Researcher: The target is the periplasmic divalent cation tolerance protein from Elusimicrobiota.

Target sequence: MNFLTVFVTVPNLKTANKITDIVLKNKLCACVSVLKNADSYYWWKNKITRSREALLIMKTSRKNFRKLEKQIKDVHPYEVPEIVSFKIDKASKDYLNWIKKYAG

Starting minibinder sequence: GLERLRRQLREVERRLEGLYRQLNAFDRIEDRLEEQIEAYLASGEDEKAAAVARELAAVEAREEPVFAQVDRPADIDSYLTRRIKKLEAALQ

Modeller: All structures and effects discussed here are computed predictions, not measurements, and real binding may differ.

Researcher: What does D77Y do in the binder's second helix?

Modeller: It is predicted to be strongly deleterious. D77 lies against target K70 and forms a salt bridge with it. With tyrosine, the binder cannot be placed reliably, which suggests that the charge pair matters. The starting design remains the baseline.

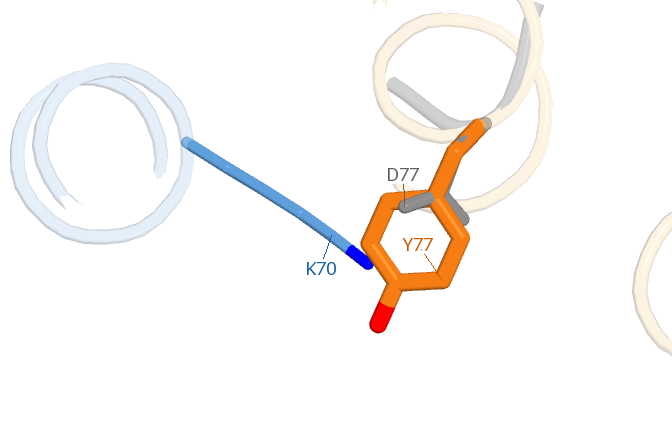
D77Y overlaid on the baseline pose near target K70, with the old side chain gray, the new one orange and target residues blue. Throughout, dashed lines are the polar contacts of just the one model drawn; the text follows the consensus of the predictions, so the two can differ.

Researcher: And K86R, further along that helix?

Modeller: Predicted affinity is about the same. The lysine has no consistent target contact, whereas arginine forms a salt bridge with target E79, and binder E30 gains a hydrogen bond to the target's M1 backbone. These additions bring no clear benefit, so K86 stays.

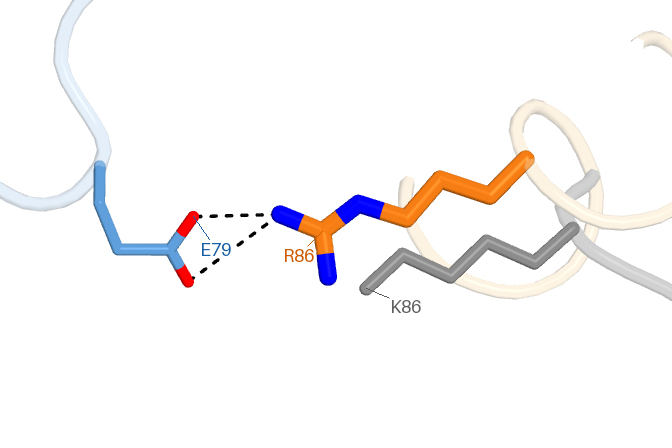
K86R with target E79.

Researcher: How does Y20D fare in the first helix?

Modeller: This variant is expected to be a much weaker binder. Y20 rests against target K67, while aspartate forms salt bridges with both R66 and K67. Binder L16 gains packing on R66, and the E30 hydrogen bond appears. However, binder D71 and D75 lose their bridges to R66, and T81 its packing on target K70. The new acid may compete for an arginine that already has partners.

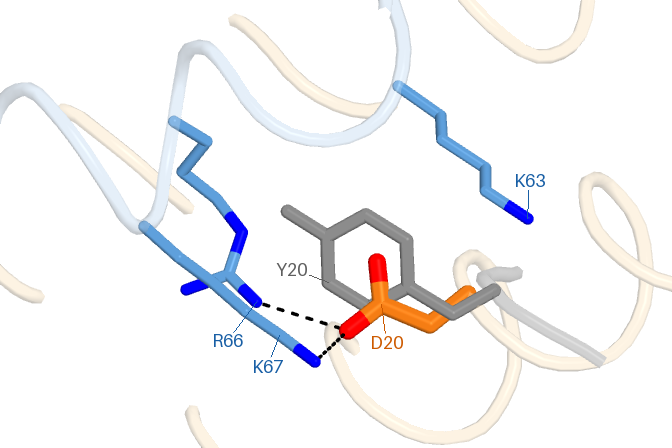
Y20D with target K63, R66 and K67.

Researcher: What about E13Q, earlier in that helix?

Modeller: It is predicted to be neutral and is not kept. Glutamate and glutamine each only brush target K70, which may explain why removing this charge matters little.

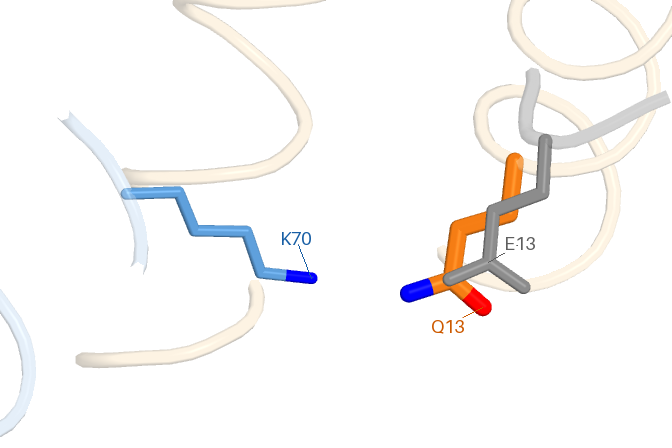
E13Q with target K70.

Researcher: Back at position 20, what does Y20K do?

Modeller: Predicted affinity is lower. Lysine gives up the packing on target K67 and only grazes N64, although binder L23 and E30 gain contacts with target K63 and M1, respectively. Since both charges do worse, the ring lying against K67 is probably what counts.

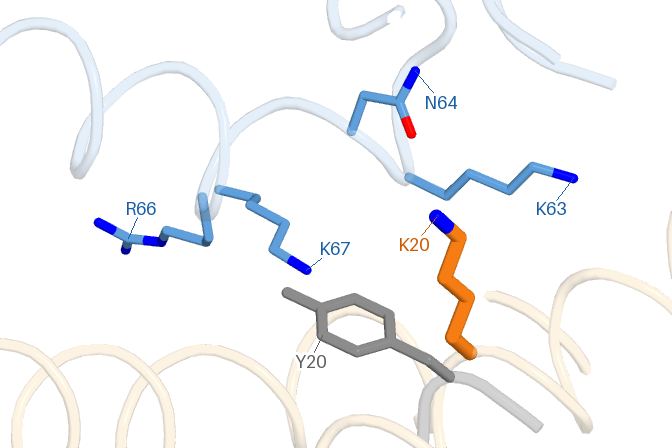
Y20K with target K63, N64, R66 and K67.

Researcher: What happens with D71T in the second helix?

Modeller: It is expected to reduce affinity sharply. D71 both packs against target R66 and pairs with its charge, and the threonine variant has no dependable binding arrangement. A neutral, branched side chain presumably cannot stand in for the carboxylate.

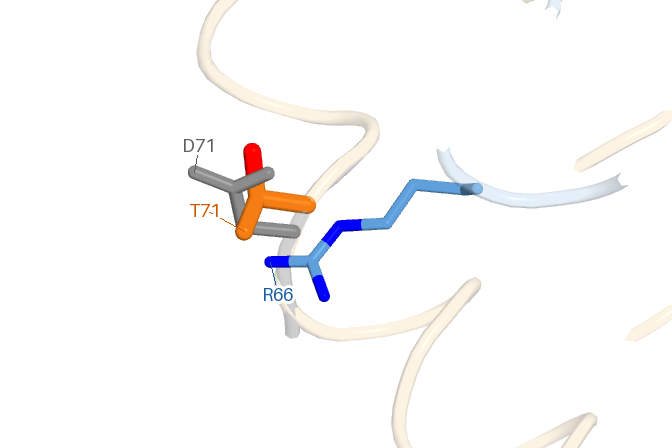
D71T overlaid on the baseline pose, with target R66.

Researcher: And D27L, in the first helix?

Modeller: The substitution is predicted to be deleterious. D27 touches target M1 and forms a salt bridge with K63. Leucine packs against both, and binder E30 gains its bond to the M1 backbone, but these apparently do not repay the lost charge pair.

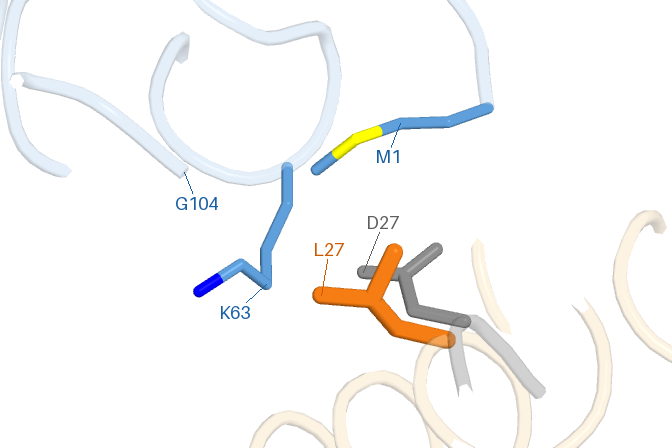
D27L with target M1, K63 and G104.

Researcher: How does F67E, in the second helix, compare?

Modeller: Predicted affinity is far lower. F67 lies against target R62 and K63, and with glutamate no trustworthy complex emerges. An acid might seem to suit two basic residues, but their long side chains also offer nonpolar surface, which the ring probably covers.

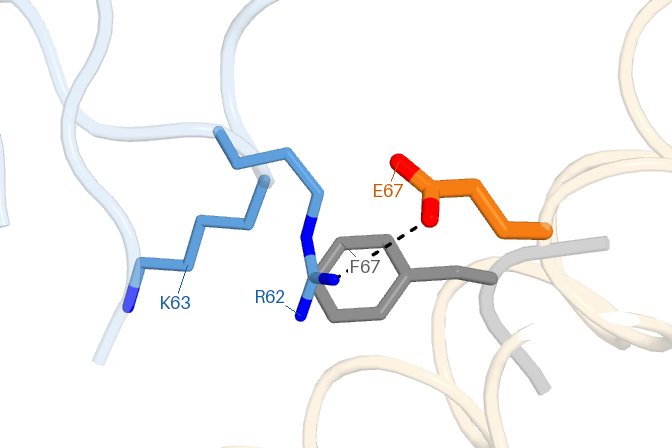
F67E with target R62 and K63.

Researcher: What does G18P do in the first helix?

Modeller: It is expected to enhance affinity, and this variant becomes the baseline. Neither glycine nor proline makes lasting contact with the target, but binder L23 now packs against target K63, and binder K86 pairs with target E79. Proline restricts the backbone and often bends helices, so it may act by adjusting the binder's shape.

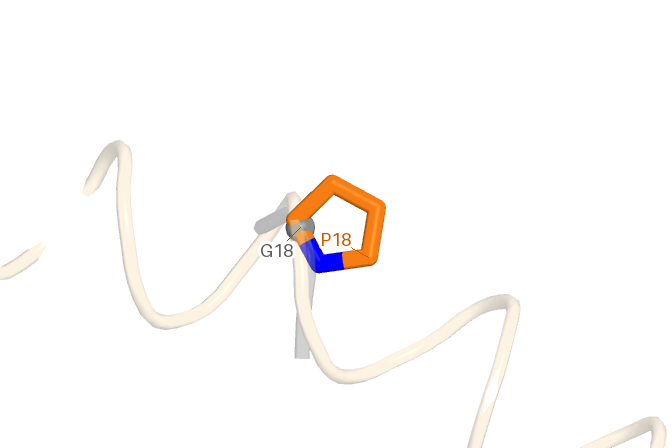
G18P, with no target residue close enough to draw.

Researcher: With P18 in place, how does D27R fare?

Modeller: A much weaker binder is expected. The aspartate that bridges to target K63 is gone, and the binder finds no reliable position. Arginine would put a positive charge beside that lysine, plausibly turning attraction into repulsion.

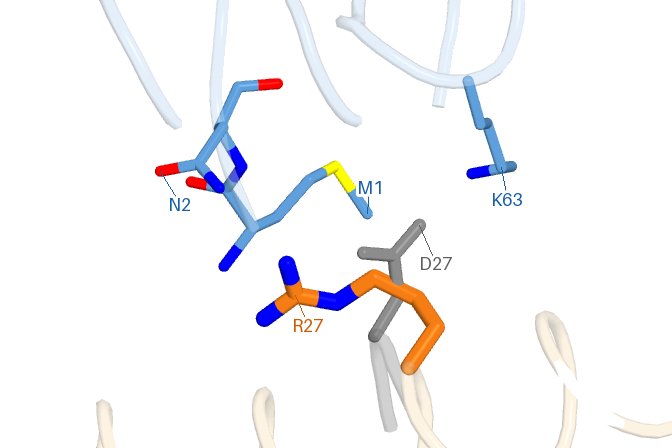
D27R overlaid on the baseline pose, with target M1, N2 and K63.

Researcher: What about D27W?

Modeller: It is predicted to be strongly deleterious, and the binder's placement becomes uncertain. Tryptophan cannot form the aspartate's salt bridge, and may be too bulky beside target M1 and K63.

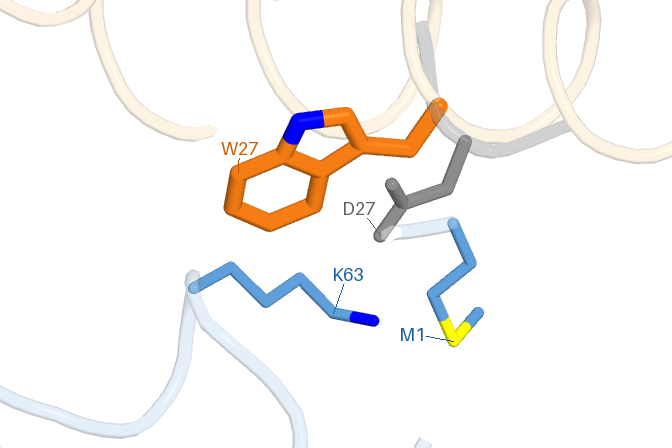
D27W overlaid on the baseline pose, with target M1 and K63.

Researcher: And D27V?

Modeller: Predicted affinity is lower. Like leucine, valine keeps the contact with target M1 and replaces the bridge to K63 with packing. A modest aliphatic side chain seems to fit here without making up for the charge.

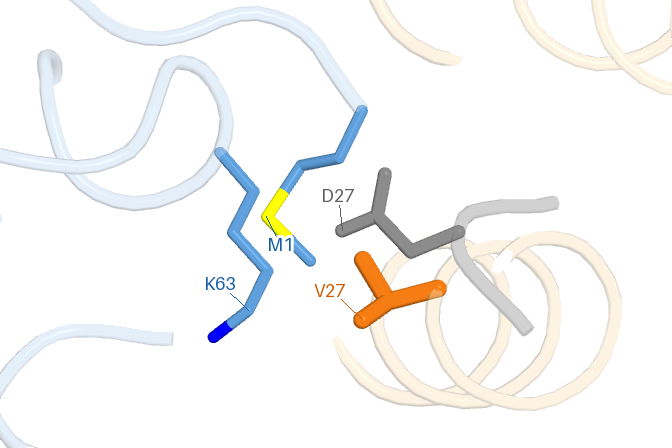
D27V with target M1 and K63.

Researcher: What is the effect of S78Q in the second helix?

Modeller: It is predicted to be neutral, so S78 stays. Serine only skims target K70. Glutamine hydrogen-bonds to target E69, K73 and the R66 backbone, and lies against E69 and K70. Elsewhere, binder E34 loses a hydrogen bond to the target's M1 backbone, while binder D75 is no longer close to the like charge of target E69. The cost of ordering and desolvating glutamine may offset the new bonds.

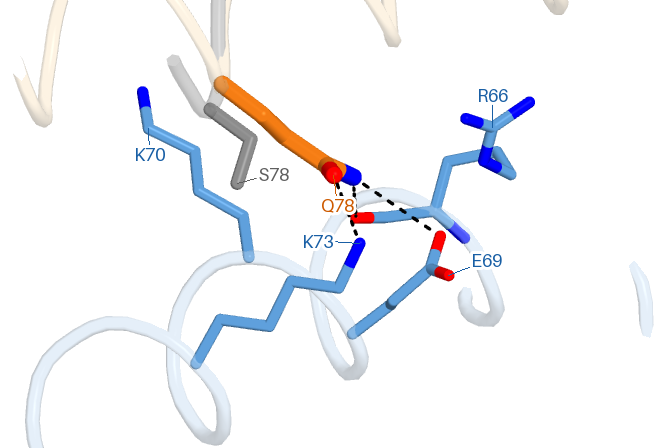
S78Q with target R66, E69, K70 and K73.

Researcher: How does F67M do?

Modeller: It is expected to reduce affinity greatly. Methionine touches target R62 and K63 just as phenylalanine does, so the contacts alone do not explain the drop. A flexible chain may cover them less well than a flat ring, which can also attract cations to its face.

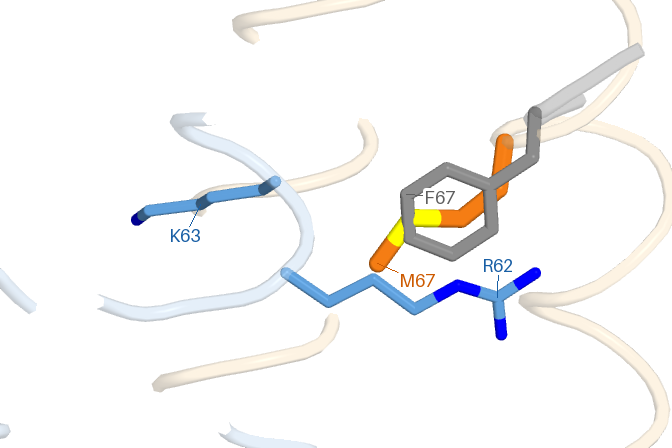
F67M with target R62 and K63.

Researcher: And L23Q, in the first helix?

Modeller: This variant is expected to be a weaker binder. Both leucine and glutamine rest against target K63, and binder D27 gains packing there too. No contact disappears, but a polar amide may be a poorer match for the lysine's hydrocarbon stem.

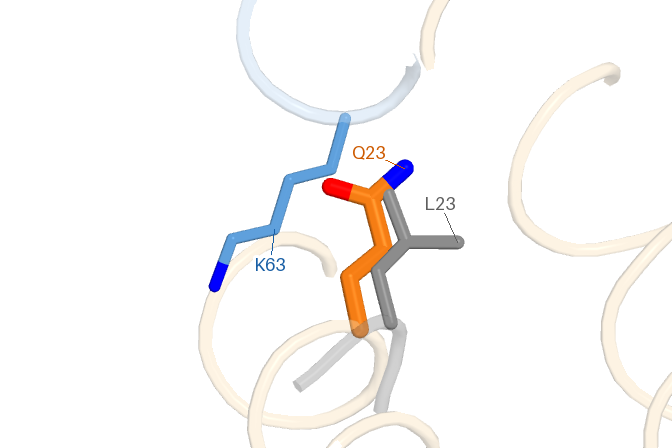
L23Q with target K63.

Researcher: What happens with D27Q?

Modeller: Predicted affinity is much lower. Where aspartate holds target M1 and K63, glutamine yields no dependable arrangement. An amide can form hydrogen bonds but carries no charge, so polarity alone appears insufficient.

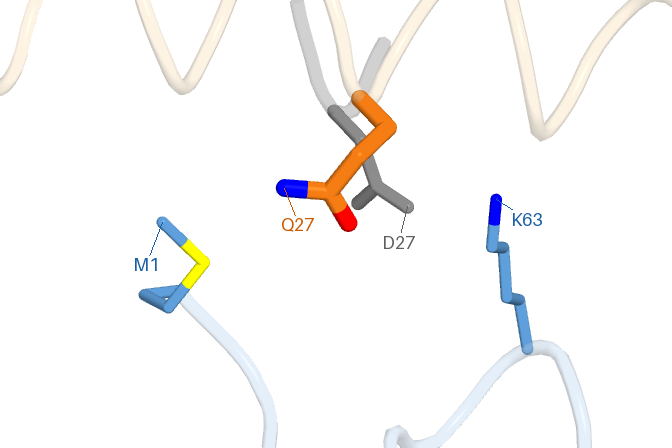
D27Q overlaid on the baseline pose, with target M1 and K63.

Researcher: What about F67L?

Modeller: It is predicted to be strongly deleterious. Leucine keeps the contacts with target R62 and K63, and binder D27 adds packing on K63, so lost partners are not the explanation. Together with methionine, this suggests that the site needs the aromatic ring and that being hydrophobic is not enough.

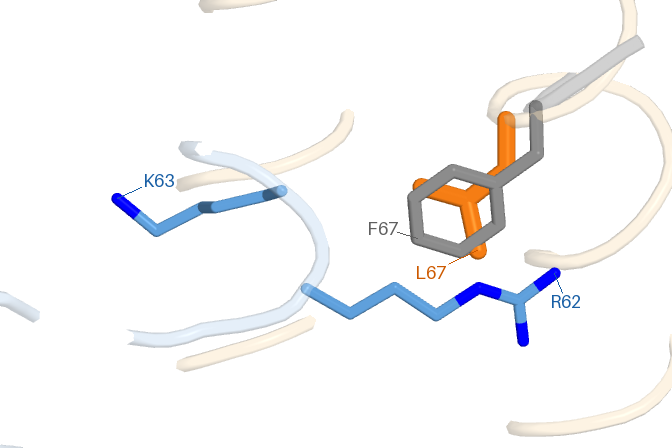
F67L with target R62 and K63.

Researcher: How does L41R fare in the first helix?

Modeller: It is predicted to be beneficial and joins the baseline. Neither leucine nor arginine consistently touches the target, though binder D31 gains a hydrogen bond to the target's M1 backbone. The effect is probably indirect, perhaps through arginine pairing with the binder's own acidic residues, but the contacts do not establish that.

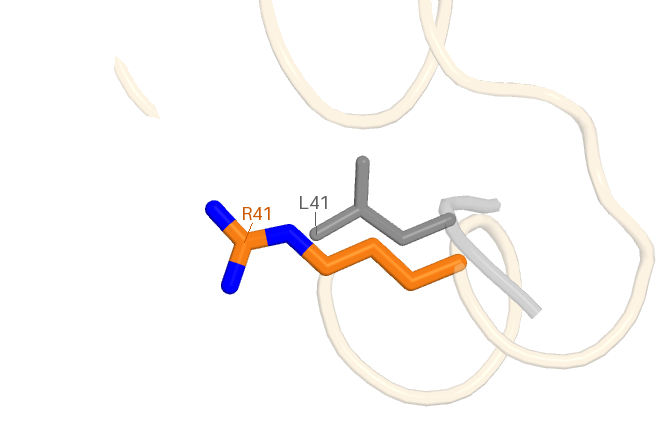
L41R, with no target residue close enough to draw.

Researcher: Which design is best overall?

Modeller: G18P+L41R, which has higher predicted affinity than the start and a confidently modelled interface.

Its sequence is: GLERLRRQLREVERRLEPLYRQLNAFDRIEDRLEEQIEAYRASGEDEKAAAVARELAAVEAREEPVFAQVDRPADIDSYLTRRIKKLEAALQ

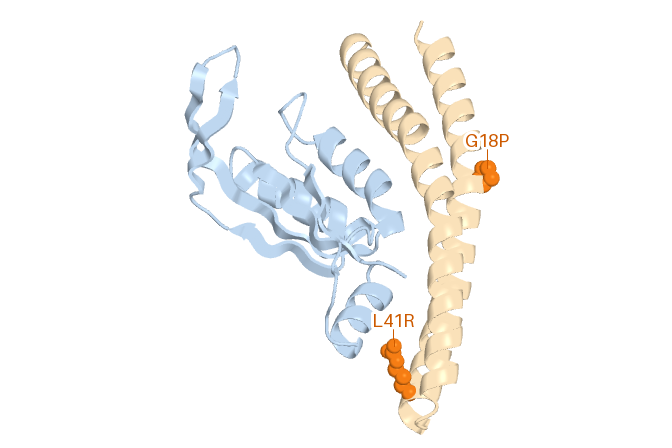
The whole final complex, with the target pale blue, the binder pale orange and the G18P+L41R side chains as orange spheres.

Researcher: What does this target want from a binder?

Modeller: The predictions favor acids placed against its many basic side chains. Binder D27, D71 and D77 pair with target K63, R66 and K70, respectively, and every replacement tried at those positions lowers predicted affinity. Other bridges, including binder D31, E38 and E64 to target K100, K93 and R62, extend the interface, though no variant tests them.

They also favor nonpolar packing along those basic side chains: aromatic F67 against target R62 and K63, aromatic Y20 against K67, and aliphatic L23 against K63. They argue against neutralizing or reversing the key acids, replacing either ring with a charge, trading F67 for a nonaromatic hydrophobe, or putting an amide at position 23.

Extra polar contacts from binder positions 78 and 86 bring no clear gain. The predicted improvements come from P18 and R41, which have no lasting target contact and leave the central charge pairs and rings in place.